# Side-chain swaps in a nanobody against a DUF433 protein

How can one binder accommodate acidic side chains, an arginine, histidines and nonpolar rings, all close together? This site on a bacterial DUF433 domain-containing protein presents that mixture across its loops and helices. All structures and binding effects here are inferred by computation, not observed.

Target sequence: MNAHLITVDPEIHSGTPVFFGTRVPIRTLFDHLEAGDALEVFLDDFPSVSRDLAVAVLEEARTGLVADAHPA

Starting nanobody: QVQLVESGGGMVQPGGSLRLSCAASGFTLSKYMMSWVRRAPGKGPEWVSDIARGGDYTWYADSVKGRFTISRDNAKNTLYLQMNSLKPEDTALYYCARESLENPSLFDHWGQGTQVTVSS

Computed backbone of the complex, before any changes:
Amino acid sequence: MNAHLITVDPEIHSGTPVFFGTRVPIRTLFDHLEAGDALEVFLDDFPSVSRDLAVAVLEEARTGLVADAHPA
Amino acid sequence: QVQLVESGGGMVQPGGSLRLSCAASGFTLSKYMMSWVRRAPGKGPEWVSDIARGGDYTWYADSVKGRFTISRDNAKNTLYLQMNSLKPEDTALYYCARESLENPSLFDHWGQGTQVTVSS
């Protein structure tokens, strides 16, 4: 499960999903990448997010997308 | 020694505007995500807004979105909250807060707060 990747807390950005243990929205990683920034630029801007956590979120998104493409 | 000092509060009529300032000392403001939090009489703390270290990302509670603007001047070690179209519901003690690098979902330092009172 994703319990260790994401926090959803009404008191953190009104319940917007954030990286586990941080105040950084998951969307912010994708905004950086979509703007053409390397992962390192995101990690420098948001040091509360470890590289391992950022990569784990990317892998979960990839896995989830692929799983949806192959329904049982 | 880390200090945060809020100022700019006051009494204002509904529909009015105020600009809050938070002067930081004892640390480099640009290394921290900063927040405004408010506490209305008889209520617990309510998150208002966050701003990223560089100032390029901002987030707002739904109750203030479109009316409040958070900003920072890292060269002056100062955080701001521009509050427009103020409502009686905005009456509260307003604090600036610094993210904890050890527990980033929490804050480790707060100022004394500055009172905002919206009343006719």

Numbering is sequential along each chain, not by an antibody scheme. Each mutant makes one swap in the template, the best design so far. CDR1, CDR2 and CDR3 are the nanobody's binding loops.

## Serine 105 to tyrosine

Problem: What does a large aromatic side chain do at this CDR3 position?

Solution: The mutant ranks lower. Serine rests against target Thr22, whereas tyrosine leaves the complex without a reliable model. The ring may be too large.

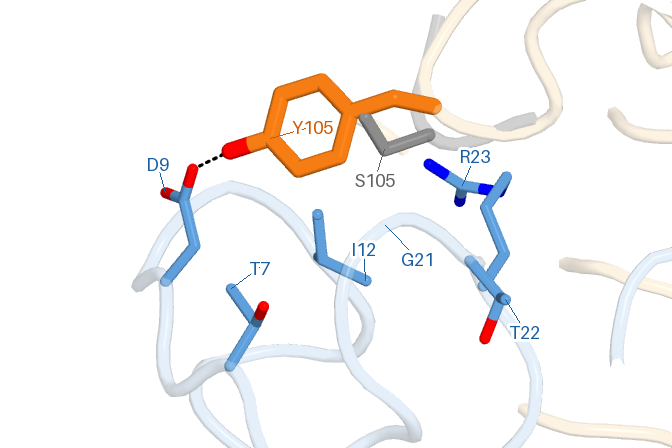
Serine 105 (gray) to tyrosine (orange), with target residues including Gly21 and Thr22 in blue. Only one of the repeated predictions is pictured each time, with dashes for its possible hydrogen bonds; some don't hold up in repeat predictions, and the text doesn't count them.

## Methionine 33 to threonine

Problem: How does a shorter, branched residue fare in CDR1?

Solution: Predicted binding is weaker. Methionine touches target Phe46, and threonine may lack the reach for this surface, though its placement is uncertain.

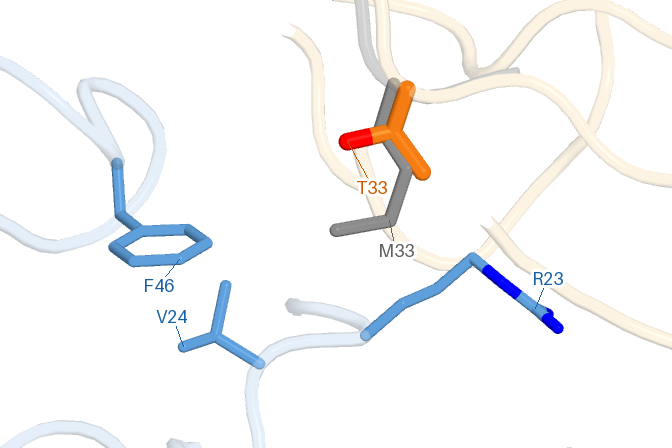
Methionine 33 to threonine, with target Arg23, Val24 and Phe46.

## Tryptophan 59 to threonine

Problem: What follows when this CDR2 residue becomes small and polar?

Solution: The design ranks far lower. Tryptophan covers target His13, Pro25 and Phe46. No dependable arrangement emerges with threonine, plausibly because too much nonpolar surface is gone.

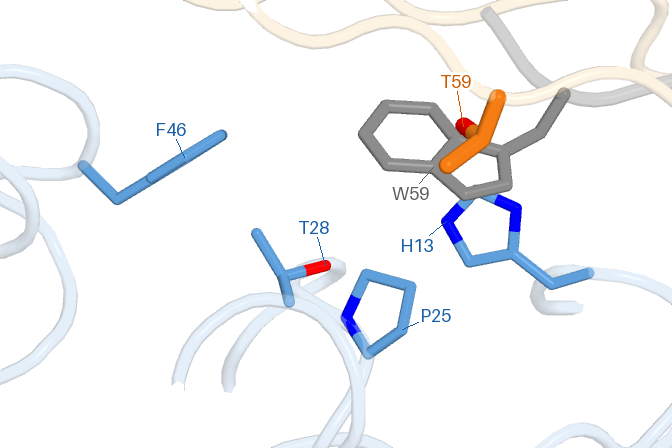
Tryptophan 59 to threonine, with target His13, Pro25 and Phe46.

## Serine 35 to glutamate

Problem: What does an added negative charge do in CDR1?

Solution: It weakens predicted binding. Serine only grazes target Arg23. Glutamate could in principle pair with that arginine, but the mutant has no convincing docking, perhaps for lack of room.

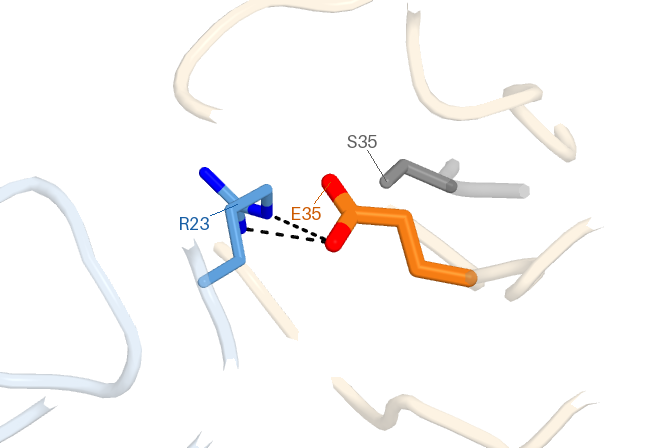
Serine 35 to glutamate, with target Arg23.

## Tryptophan 59 to isoleucine

Problem: How does a branched hydrocarbon compare with this CDR2 ring?

Solution: The two rank about level, and tryptophan stays. Isoleucine keeps only target Pro25, and binder Asp50 loses its His13 packing and Arg23 salt bridge. New contacts from binder Ala52 and Arg53 to the target's Asp44–Asp45 stretch may compensate.

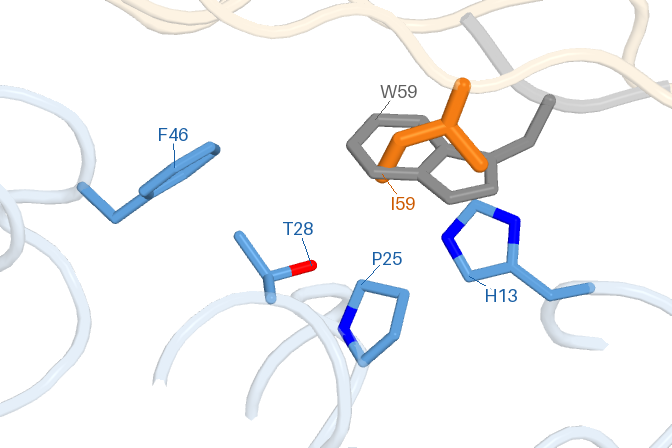
Tryptophan 59 to isoleucine, with target His13, Pro25 and Phe46.

## Glycine 54 to lysine

Problem: What happens when CDR2 acquires a long, positive side chain?

Solution: Predicted binding is stronger, and Lys54 joins the template. Glycine has no lasting contact, while lysine lies against target Asp45 and forms a salt bridge with it. This pairing of opposite charges probably explains the gain.

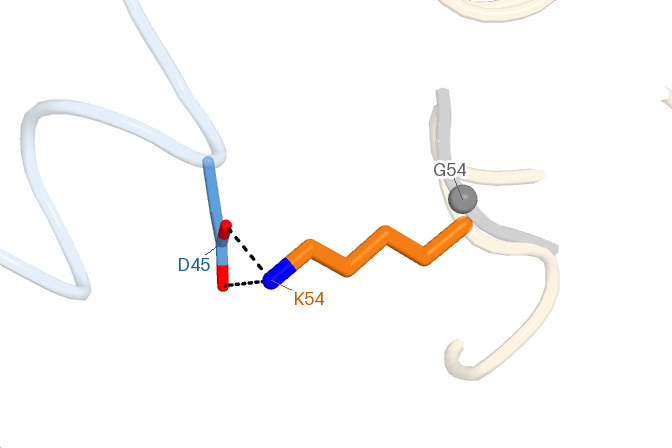
Glycine 54 to lysine, with target Asp45.

## Aspartate 56 to arginine

Problem: What does reversing this CDR2 charge do?

Solution: The mutant ranks higher and becomes the template. Aspartate sits near target Asp45, a like charge, whereas arginine bridges to target Asp37 and Asp45, apparently turning repulsion into attraction. Binder Arg53 and Lys54 also gain salt bridges to target Asp44, although some nearby packing is lost.

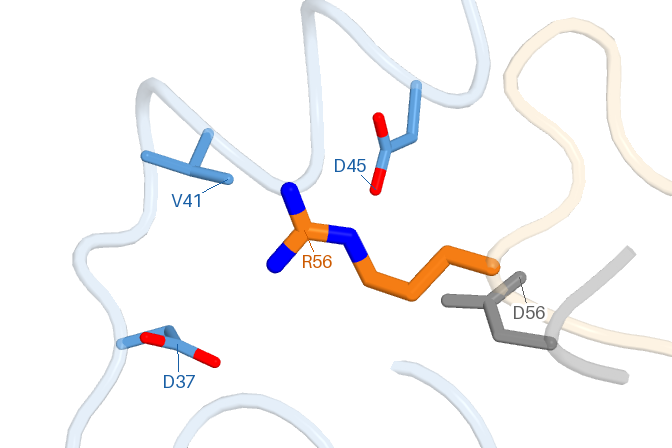
Aspartate 56 to arginine, with target Asp37, Val41 and Asp45.

## Serine 105 to proline

Problem: How does CDR3 respond to a rigid residue?

Solution: Predicted binding is essentially unchanged, so serine stays. In this template, its backbone hydrogen-bonds to that of target Gly21. Proline loses the bond but nestles against target Ile12, Gly21, Thr22 and Arg23, seemingly an even trade.

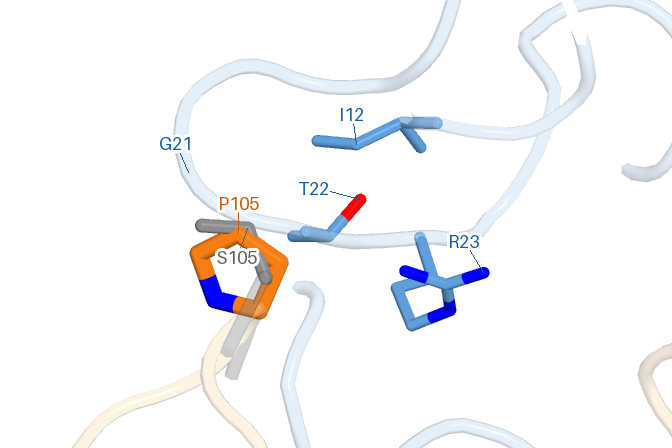
Serine 105 to proline, with target Ile12, Gly21, Thr22 and Arg23.

## Tryptophan 59 to arginine

Problem: What does another positive charge in CDR2 do?

Solution: Predicted binding is much weaker. Tryptophan now spans target His13, Pro25, Thr28 and Phe46, while arginine yields no trustworthy complex. Since isoleucine is tolerated and threonine is not, nonpolar character seems to matter more than size.

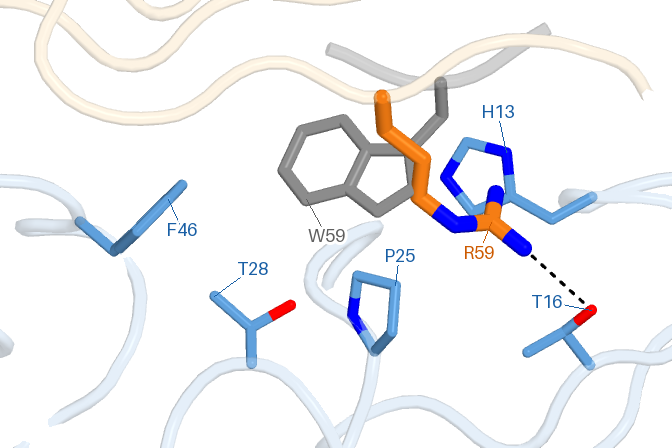
Tryptophan 59 to arginine, with target His13, Pro25, Thr28 and Phe46.

## Aspartate 50 to glycine

Problem: What comes of removing this CDR2 acid?

Solution: The mutant ranks much lower. Aspartate hydrogen-bonds to target His13 and pairs with target Arg23, and glycine does neither. Binder Arg56 also loses its bridge to target Asp45. Unlike the former Asp56, this acid has complementary partners, which likely explains its value.

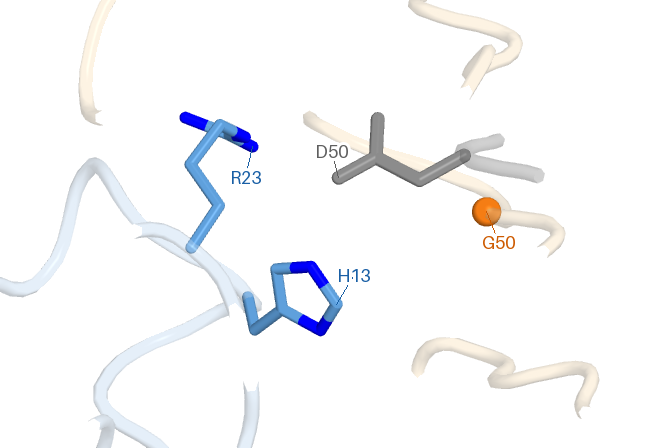
Aspartate 50 to glycine, with target His13 and Arg23.

## Tyrosine 57 to leucine

Problem: How does an aliphatic residue fare at this CDR2 position?

Solution: It ranks far lower. Tyrosine lies against target Thr28 and Phe46 and hydrogen-bonds to target His32. Leucine retains only Phe46, suggesting that nonpolar bulk alone cannot replace a ring with a polar tip.

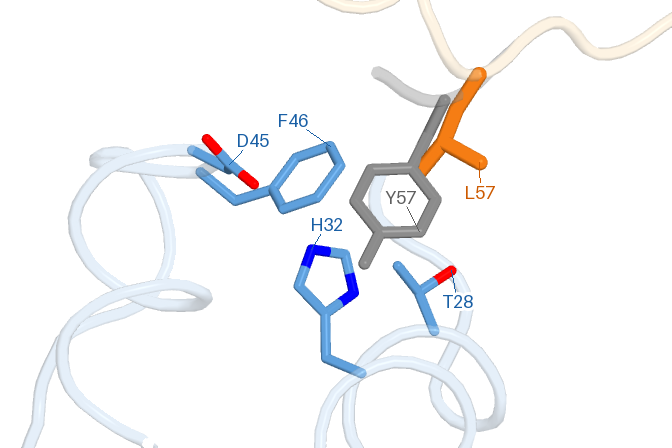
Tyrosine 57 to leucine, with target Thr28, His32 and Phe46.

## Serine 105 to asparagine

Problem: What happens when an amide replaces this CDR3 hydroxyl?

Solution: Predicted binding is weaker. The backbone bond to target Gly21 survives, but packing shifts from target Thr22 to Gly21. Binder Pro104 picks up Thr22, so the contacts do not clearly explain the drop.

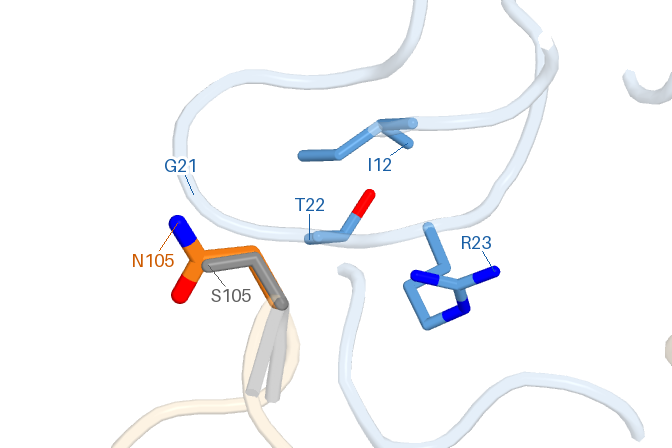
Serine 105 to asparagine, with target Gly21 and Thr22.

## Arginine 53 to phenylalanine

Problem: What follows from exchanging this CDR2 charge for a ring?

Solution: Much weaker binding is predicted. Arginine engages target Asp44 through both a salt bridge and a hydrogen bond to its backbone, and touches target Asp45 and Pro47. A phenyl ring can form neither bond, which may be why no settled complex appears.

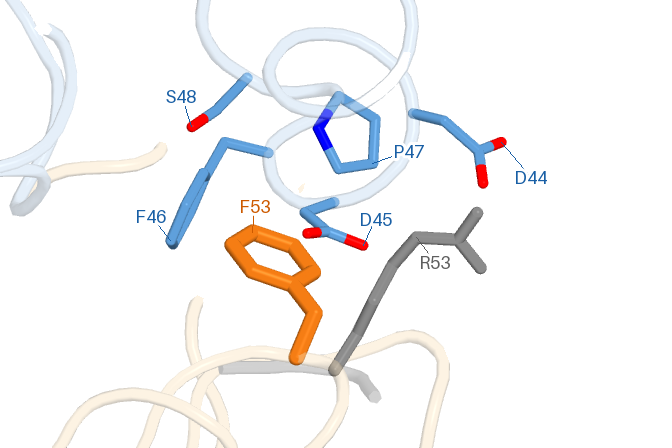
Arginine 53 to phenylalanine, with target Asp44, Asp45 and Pro47.

## Serine 105 to tyrosine, with Lys54 and Arg56

Problem: How does this CDR3 swap behave in the current template?

Solution: Again it ranks lower. Tyrosine touches target Gly21 but gives up serine's backbone bond there and its contact with target Thr22, consistent with a poor fit for a large ring.

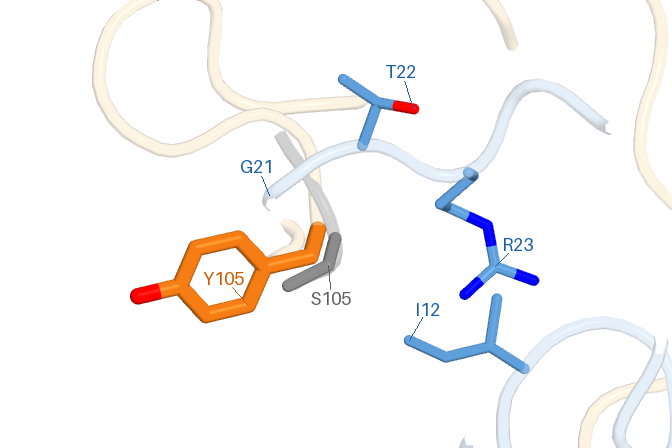
Serine 105 to tyrosine, with target Ile12, Gly21 and Thr22.

## Arginine 53 to asparagine

Problem: How does a neutral, polar residue do here in CDR2?

Solution: The mutant ranks lower. Asparagine keeps the hydrogen bond to target Asp44's backbone and still touches Asp45, but loses the salt bridge and the Pro47 contact. The surviving bond may explain why it costs less than phenylalanine.

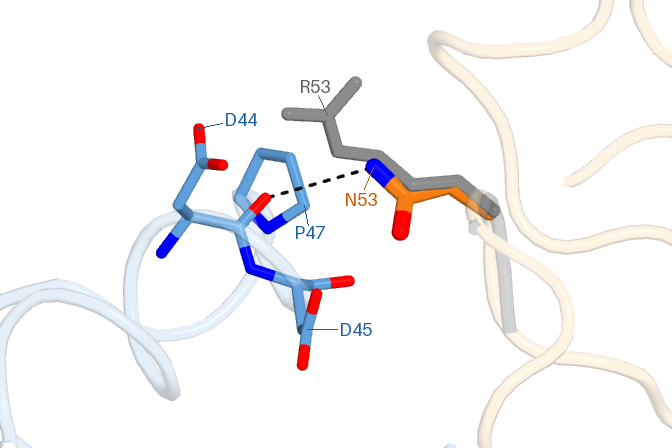
Arginine 53 to asparagine, with target Asp44, Asp45 and Pro47.

## Methionine 33 to glutamine

Problem: What does a polar side chain of similar length do in CDR1?

Solution: Predicted binding is stronger, and Gln33 enters the template. Methionine here leans on target Arg23 and Phe46, whereas glutamine hydrogen-bonds to Arg23's backbone. Its length probably delivers a polar group where threonine cannot. Binder Ser105 also gains packing against target Gly21.

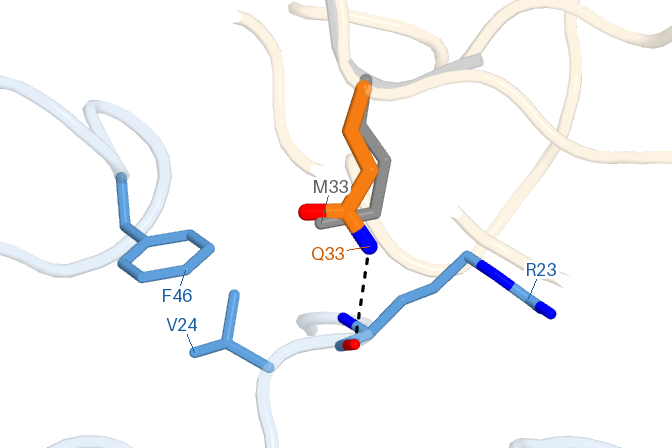
Methionine 33 to glutamine, with target Arg23, Val24 and Phe46.

## Serine 105 to threonine

Problem: What does one extra methyl group do in CDR3?

Solution: The mutant ranks far lower. Threonine keeps touching target Gly21 and Thr22 and adds Ile12, but loses the backbone bond to Gly21. Proline loses that bond without penalty, so contacts alone do not explain so large a fall.

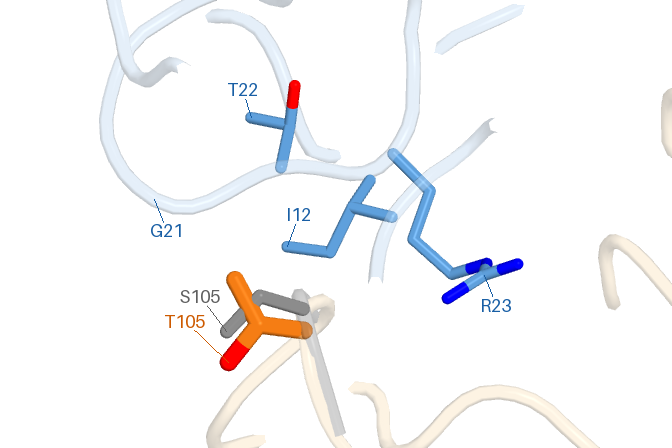
Serine 105 to threonine, with target Ile12, Gly21 and Thr22.

## What this target wants from a binder

The best design combines glycine 54 to lysine, aspartate 56 to arginine and methionine 33 to glutamine. It ranks far higher than the start, and its interface is modelled with confidence.

Final nanobody: QVQLVESGGGMVQPGGSLRLSCAASGFTLSKYQMSWVRRAPGKGPEWVSDIARKGRYTWYADSVKGRFTISRDNAKNTLYLQMNSLKPEDTALYYCARESLENPSLFDHWGQGTQVTVSS

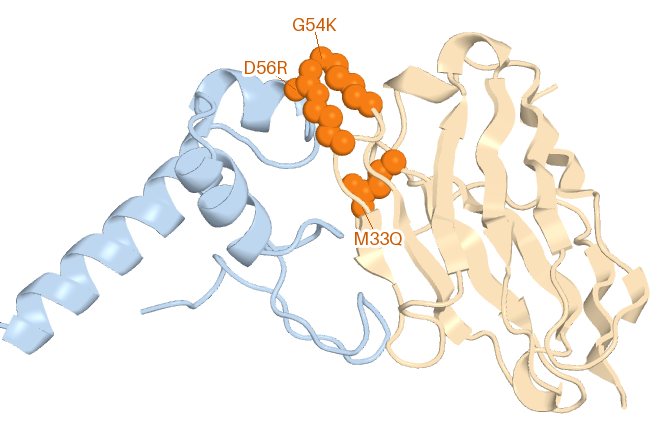
The final complex, with the target pale blue, the binder pale orange and the changed side chains as orange spheres.

The predictions favor an interface carried mainly by CDR2, with charges matched locally. Positive residues at binder positions 53, 54 and 56 face target Asp44 and Asp45, while binder Asp50 meets target His13 and Arg23. Around target Phe46, they favor tyrosine at binder position 57, which also bonds to target His32, and a sizeable nonpolar residue at binder position 59, either tryptophan or isoleucine.

Elsewhere on the binder, they favor glutamine at 33, long enough to bond to the target's backbone, and serine or proline at 105. They disfavor acids at 35 and 56, threonine at 33, threonine or arginine at 59, neutral replacements at 53, loss of Asp50 or Tyr57, and tyrosine, asparagine or threonine at 105.